Side-chain replacements in a minibinder against a helix-turn-helix transcriptional regulator

The starting design is a 71-residue helical minibinder that lays its third helix across the β-strands of its target, a helix-turn-helix transcriptional regulator. Every structure here, and every gain, loss or tie, is computed rather than measured.

Target: MSVDDAVTDEESAGTRRQLVALDRTVAEQADQHAITLESLLAILRSQRLDDRAARMLAIDTATTALVGLRMATDRQRRSMLEPVVGAFARLRSDLRPLERFSELDVQFVEPPATGRALPGEVAHAARAIVRSAVLAVVDAGEARRVRIQWDCDGWNLLVGIRDDGNGELTPHDDSLRPIAERVSALNGVLTVSATPGWGSSLEIRLPLDPPVEPEPLAESVRLTTREREVLHLVASGARNQTIADELGISANTVKFHVSNLLRKTEATTRAELAALAAAR

Starting design: SLSPEEKAIIESAKAVVTQGENEMEADATEAIKGKFRAKGLVLAAKLAKIDGPEADFILQRVIWLLQDANS

This is the structural model for those sequences.
């Protein structure tokens, strides 16, 4: 057996494993959809539920299934490799409406053509980071320009976001929370700098070889330490005042964290949020 | 830390950017654009040699001023 034959056999085995894994994933999704549809039919055919109760339960069932479907699709996408040029083109397309309707001049610095292909999770996080940063700049209404740069040093994706605003951004700003959470989840580094009156800058380093372990559903949603504490208490059925008392914060602050949890988990109700946390 | 010479360059660049942003509109004359193009090129070269975040921020503002002068 030649060295070339051994390498070819190993590559073929790797391809077969990938095809088997994909086929199992498709079958599992089909089974889950069938269970969801059967549940909806049972609810709608029930002679024990009035129309209002059946409608509410069906909406809850469909909403839960849709959230699960979107999380599975996001996880599958994030595990695939993505070329740097394609990830960057997708980002430009995502931001086109903001450029047209916000009067913000968004400048993109083309990434090097010779960079590594990005893991899907890193590419997804980088796009989300830039989108959150641009939206924050637009919402502040103080900058006319933002410069976005992607670069790669072989081991890290380097993201730079610089604006010409008033330079008052701080590392603890609430607008940076989604960014900091994504960076932390990928073992990256976020550096925030500003010069008052002259602009702000975000510098982000994302390792290209993030942890391989799959995350549970709730853990794949990037939550701050405080948000995790609130989520735990919501899952136990605590009301906002009880949560506030236990954590030593105001009820208004708890309401703010619950709102962020709903947004981050794409849950529409507190009950749905509690169900997502309990499924851990 | 910045030397007195480096600080002077940064303050000069801030003044030029402020003036250029006030004077340079879409219909600015070529004489106005040429003035800020010449000043901006000199200042960008000097700023590129200065380490530190303030110099980096001001350099980017000079680059944007140069882009406006060339548009």
């Amino acid at each position: 057996m030649s060295v070339d034959d051994a390498v070819t056999d190993e590559e073929s085995a790797g391809t077969r494993r990938q095809l088997v894994a994909l086929d199992r994933t498709v079958a599992e999704q089909a089974d889950q959809h069938a269970i969801t549809l059967e549940s909806l039919l049972a609810i709608l055919r029930s002679q024990r539920l009035d129309d209002r109760a059946a409608r509410m339960l069906a909406i809850d069932t469909a909403t839960t299934a849709l959230v699960g479907l979107r999380m599975a699709t996001d996880r599958q996408r994030r595990s695939m490799l993505e070329p740097v040029v394609g990830a960057f083109a997708r980002l430009r397309s995502d931001l086109r409406p903001l450029e047209r309707f916000s009067e913000l001049d968004v400048q993109f610095v083309e990434p090097p053509a010779t960079g590594r292909a990005l893991p899907g999770e890193v590419a997804h996080a980088a796009r989300a980071i830039v989108r959150s940063a641009v939206l924050a700049v637009v919402d502040a209404g103080e900058a006319r320009r933002v410069r976005i740069q992607w670069d790669c040093d072989g081991w890290n994706l380097l993201v730079g976001i610089r604006d010409d605003g008033n330079g008052e951004l701080t590392p603890h700003d609430d607008s940076l929370r989604p960014i900091a959470e994504r960076v932390s989840a990928l073992n990256g580094v976020l550096t925030v700098s500003a010069t008052p009156g002259w602009g702000s800058s975000l510098e982000i380093r994302l390792p290209l070889d993030p942890p391989v372990e799959p995350e549970p559903l709730a853990e794949s949603v990037r939550l701050t330490t405080r948000e995790r504490e609130v989520l735990h208490l919501v899952a136990s059925g605590a009301r906002n005042q009880t949560i506030a008392d236990e954590l030593g914060i105001s009820a208004n602050t708890v309401k703010f964290h619950v709102s962020n949890l709903l947004r981050k988990t794409e849950a529409t109700t507190r009950a749905e949020l509690a169900a997502l946390a309990a499924a851990r | 830390s910045l030397s007195p010479e480096e600080k002077a360059i940064i303050e000069s660049a801030k003044a030029v950017v402020t003036q250029g942003e006030n004077e340079m509109e879409a219909d600015a004359t070529e004489a106005i654009k040429g003035k800020f193009r010449a000043k901006g090129l000199v200042l960008a070269a000097k700023l590129a040699k200065i380490d530190g975040p303030e110099a980096d921020f001001i350099l980017q503002r000079v680059i944007w001023l140069l882009q406006d002068a060339n548009s």

Residues numbered above 100 are the target's, and the rest are the binder's. Phe57 lies on the strands spanning Ser193 to Ser201, while Lys14, Val17, Ile58 and Arg61 gather around Trp198. Further along helix 3, Trp64 and Gln67 hydrogen-bond to Gln107, and Asp68 pairs with Arg145. Each variant is built on, and compared with, the best design so far, called the parent sequence.

1. Glu21→Arg/Pro53→Met/Ile58→Thr replaces a salt-bridge partner of Arg144, a proline that grazes Thr195 and an isoleucine against Trp198. The variant shows poorer predicted binding, with no reliable placement on the target. Charge reversal opposite Arg144 or lost hydrophobic cover on Trp198 could be responsible.

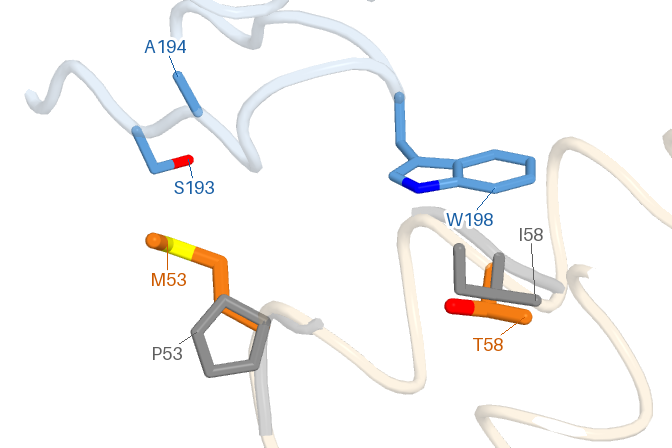
Pro53→Met/Ile58→Thr laid onto the parent's pose near Ser193, Ala194 and Trp198, with old side chains gray, new ones orange and target residues blue. Throughout, dashed lines are the polar contacts of just the one model drawn; the description keeps to bonds found in a majority of the models.

2. In Glu54→Met/Gln60→Glu, the old glutamate only brushes Thr195 and the glutamine rests on Arg162. The variant is predicted to associate less readily than the parent. Met54 settles against Thr195 and Glu60 gains a salt bridge to Arg147, but Asp56 loses its backbone hydrogen bond with Arg162. The new ion pair may not repay that loss and the cost of desolvating a carboxylate.

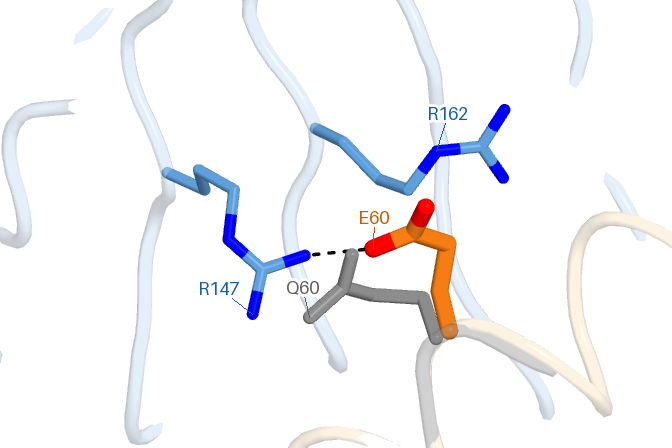
Gln60→Glu beside the target's Arg147 and Arg162.

3. Lys14→Phe/Arg61→Asn changes two neighbours of Trp198, of which the arginine also hydrogen-bonds to its backbone and touches Asp164. The pair severely impairs modelled binding, and no dependable pose emerges. Asparagine is probably too short to stand in for arginine, though Phe14 may share the blame.

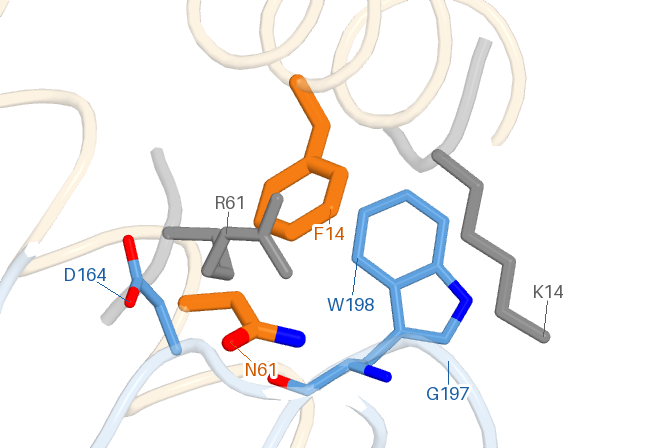
Arg61→Asn/Lys14→Phe laid onto the parent's pose near Asp164, Gly197 and Trp198.

4. Ala28→Pro/Gly34→Ala/Asp56→Glu alters a loop position and a helix 2 position, both off the interface, and the aspartate that makes a backbone hydrogen bond with Arg162. In silico this looks like an upgrade, and it becomes the parent. The longer Glu56 forms a salt bridge with Arg162, while Pro28 and Ala34 may stiffen the loop and helix. Their separate contributions are unknown.

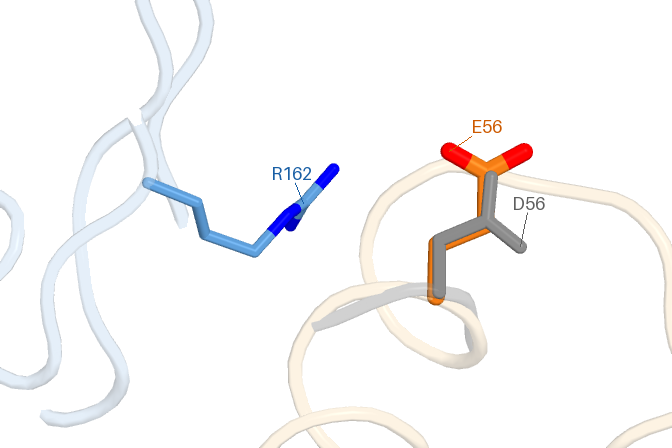
Asp56→Glu beside the target's Arg162.

5. Lys14→Glu/Pro53→Asp/Trp64→Lys removes a Trp198 contact, a glancing Thr195 contact, and the indole that bonds to Gln107 and lies against Arg145, Arg147, Asp163 and Asp164. Predicted binding falls sharply, leaving no credible complex. Lysine cannot reproduce that broad flat surface and brings positive charge near target arginines, which plausibly explains part of the fall.

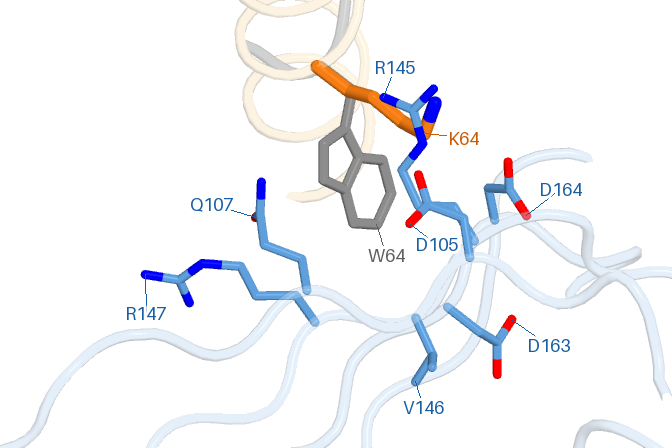
Trp64→Lys laid onto the parent's pose near Gln107, Arg145, Arg147, Asp163 and Asp164.

6. Phe57→Ile exchanges the ring that touches Arg162, Ser193 to Thr195 and Trp198 to Ser201. The variant shows better predicted binding and is carried forward. Ile57 gives up Arg162 and Ser193 but keeps the rest, while Pro53 now reaches Ser193 and Gln60 leans on Arg147. The smaller side chain seems to let the helix seat better, even though the Glu21–Arg144 bridge is lost and Glu56 approaches the like-charged Glu203.

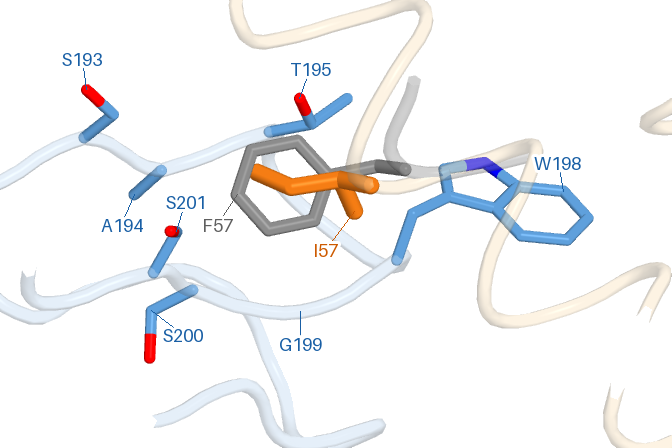
Phe57→Ile among the target's Ser193 to Thr195 and Trp198 to Ser201.

7. Lys14→Arg/Gln60→Arg/Gln67→Phe affects the lysine on Trp198, the glutamine lying against Arg147 and Arg162, and the glutamine bonded to Gln107. The variant is predicted to associate far less readily, and its position is unresolved. Arg60 would put positive charge among target arginines, and Phe67 cannot supply the side-chain hydrogen bond.

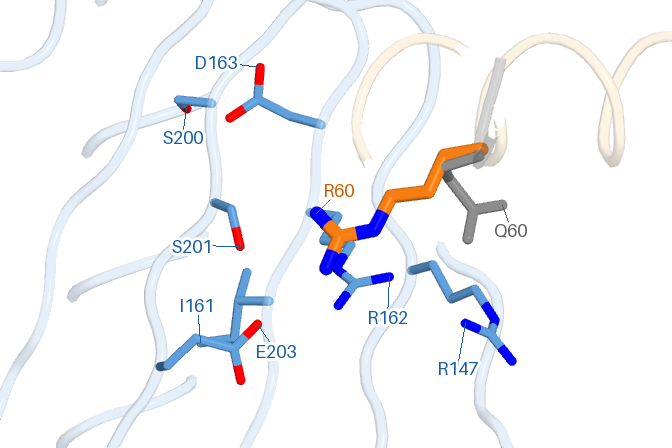
Gln60→Arg laid onto the parent's pose near Arg147, Arg162 and Glu203.

8. Lys14→Phe/Pro53→Lys/Ile57→Val changes the residues touching Trp198, Ser193 and the strand surface around Gly199, respectively. These replacements greatly weaken computed binding and yield no trustworthy pose. Valine may underfill the space that isoleucine occupies, but either companion could matter as much.

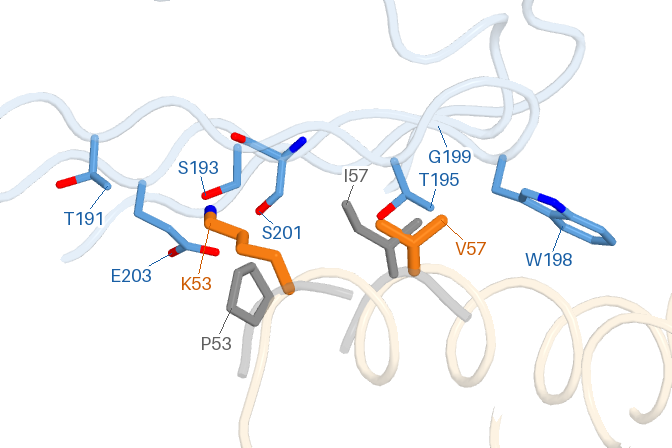
Ile57→Val/Pro53→Lys laid onto the parent's pose near Ser193, Thr195, Trp198 and Gly199.

9. Val17→Trp/Glu56→Tyr puts aromatics in place of a valine against Trp198 and the glutamate that pairs with Arg162 near Glu203. Computationally it is about even, and the parent stays. Trp17 still meets Trp198, whereas Tyr56 makes no lasting contact. Losing the salt bridge may be offset by relief from Glu203 or by the larger residue at 17.

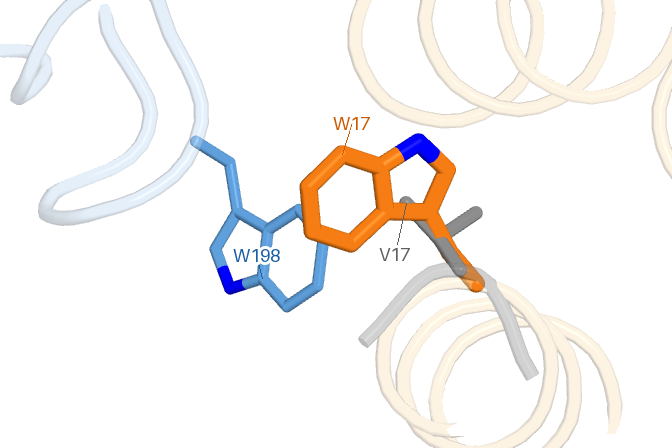
Val17→Trp beside the target's Trp198.

10. Lys14→Gln/Ile57→Val/Arg61→Thr shortens three side chains around Trp198, including the one bonded to its backbone. Predicted binding drops steeply, and the variant cannot be placed with confidence. Together the replacements probably strip too much from this patch.

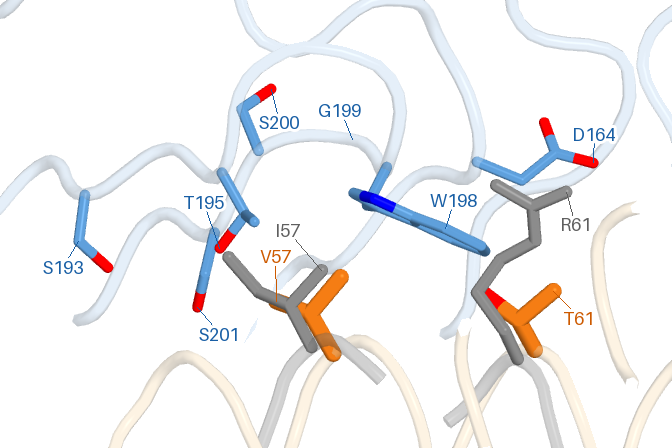
Ile57→Val/Arg61→Thr near the target's Asp164, Thr195, Trp198 and Gly199.

11. Lys14→Gln/Arg61→Lys replaces the lysine on Trp198 and the arginine spanning Trp198 and Asp164. The variant shows much poorer predicted binding. Both new residues still touch Trp198, but Lys61 makes neither the backbone hydrogen bond nor the Asp164 contact, and the binder's Glu54 and Trp64 also lose contacts. Positive charge at 61 appears insufficient without the guanidinium group, although Gln14 clouds that reading.

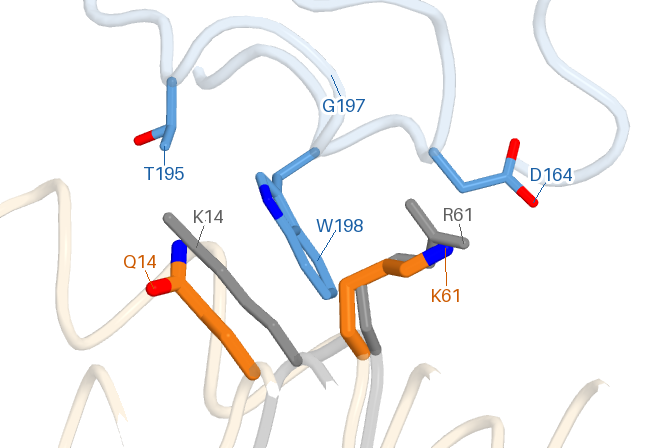
Arg61→Lys/Lys14→Gln near the target's Asp164, Thr195, Gly197 and Trp198.

12. Met24→Leu/Glu25→Lys changes two helix 1 residues that have no persistent contact with the target. The variant is expected to associate more readily and becomes the parent. Neither new residue engages the target, so contacts do not explain the gain, which may come from the binder's own fold or charge.

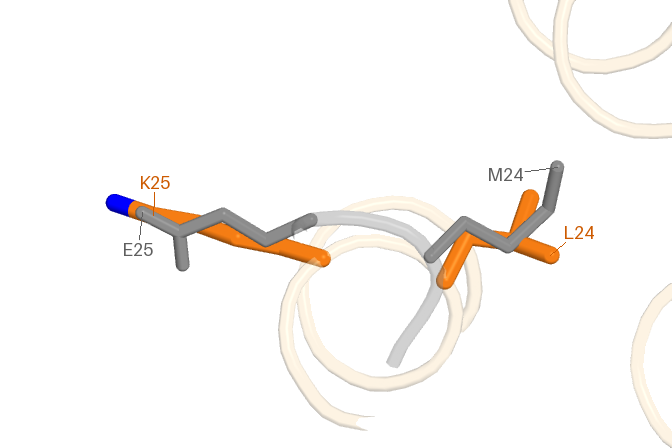
Glu25→Lys/Met24→Leu, with no target residue close enough to be drawn.

13. Glu56→Trp/Arg61→Met removes the salt bridge to Arg162 and the arginine bonded to the Trp198 backbone. The change markedly impairs modelled binding. Trp56 only skims Arg162, and Met61 still touches Asp164 and Trp198 but lacks the hydrogen bond. Since tyrosine at 56 was tolerated in variant 9, the loss of Arg61 is the likelier cause.

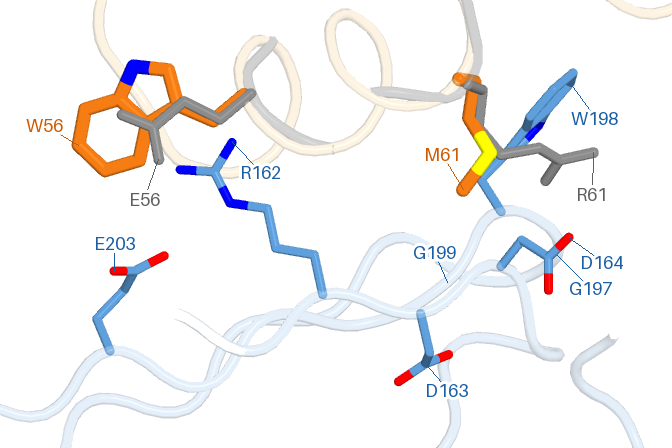
Arg61→Met/Glu56→Trp near the target's Arg162, Asp164, Trp198 and Glu203.

14. Asn22→Asp/Asp27→Asn/Ile32→Val alters helix 1, the loop and helix 2, all at positions off the interface. In silico it is roughly a tie, and the parent is kept. The new residues also stay clear of the target, and these conservative exchanges preserve net charge.

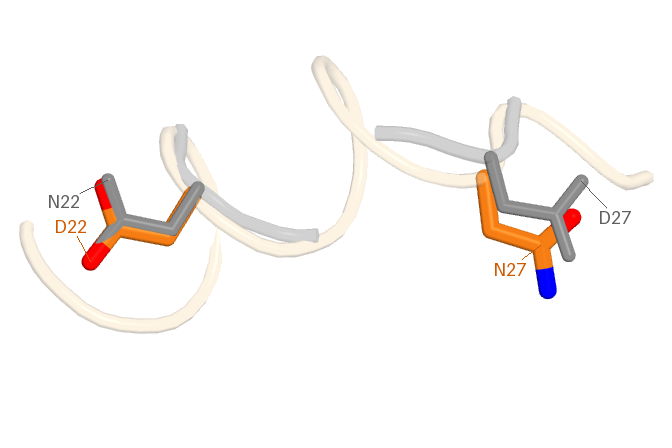
Asn22→Asp/Asp27→Asn, with no target residue close enough to be drawn.

15. Lys14→Met/Ile57→Asp/Arg61→Met replaces the lysine and arginine flanking Trp198 and the isoleucine seated on the strands. Predicted binding declines steeply, with no convincing pose. Burying a carboxylate at 57 should be costly, and methionine cannot restore the arginine's hydrogen bond.

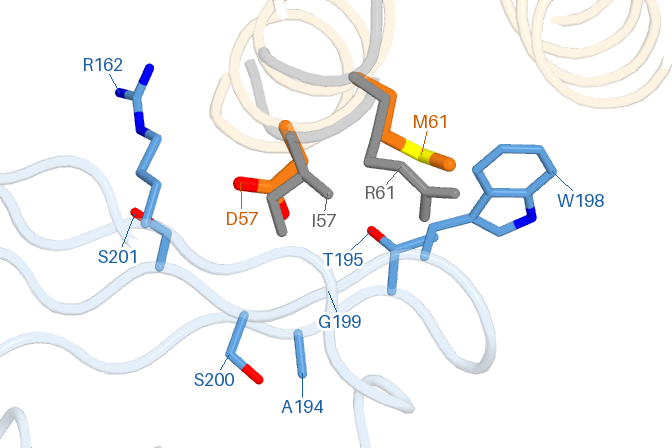
Ile57→Asp/Arg61→Met laid onto the parent's pose near Arg162, Thr195, Trp198 and Gly199.

16. Lys14→Glu/Glu54→Arg/Glu56→Met changes residues that contact Trp198, Thr195 and Arg162, respectively. The variant shows far poorer predicted binding and finds no reliable position. With the salt bridge at 56 apparently dispensable, suspicion falls on the charge reversals at 14 and 54.

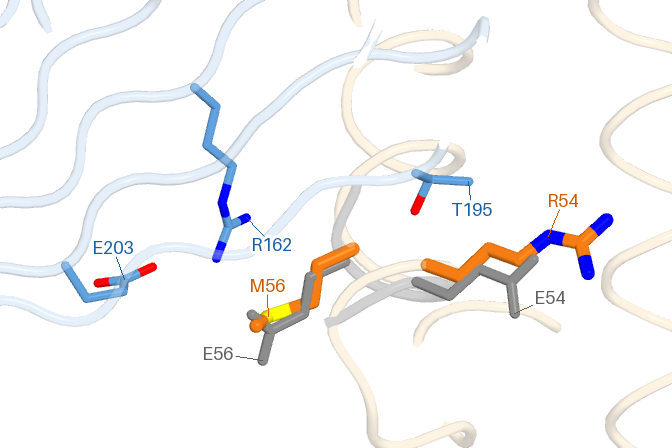
Glu56→Met/Glu54→Arg laid onto the parent's pose near Arg162, Thr195 and Glu203.

The best design is variant 12, which carries Met24→Leu/Glu25→Lys/Ala28→Pro/Gly34→Ala/Asp56→Glu/Phe57→Ile. It is predicted to bind far better than the start, through a confidently modelled interface.

Final design: SLSPEEKAIIESAKAVVTQGENELKADPTEAIKAKFRAKGLVLAAKLAKIDGPEAEIILQRVIWLLQDANS

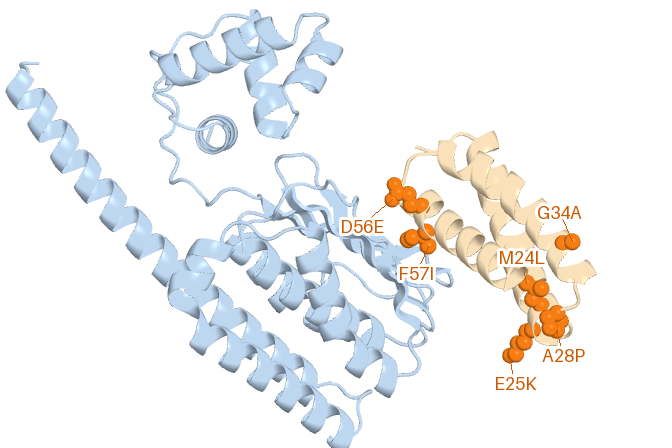
The final complex, with the target pale blue, the binder pale orange and side chains that differ from the start as orange spheres.

The predictions favor a helix lying close along the target's strands, with a compact hydrophobe at 57. Isoleucine there beats phenylalanine in the only isolated replacement, while valine and aspartate appear only in losing combinations. Around Trp198, they favor keeping Lys14, Ile58 and Arg61, the last with its hydrogen bond to the target backbone. Every variant that alters Lys14 or Arg61 fares far worse, though neither is changed alone.

Toward the arginine-rich part of the site, the favored set is a neutral Gln60 against Arg147 and Arg162, the broad ring of Trp64 and the amide of Gln67 bonded to Gln107, and Asp68, never varied, opposite Arg145. Positions 17 and 56 seem more permissive, and replacements away from the interface can help. The predictions argue against charge at 57 or 60, lysine at 64, and any trimming of the side chains around Trp198, though each of these warnings rests on combined replacements.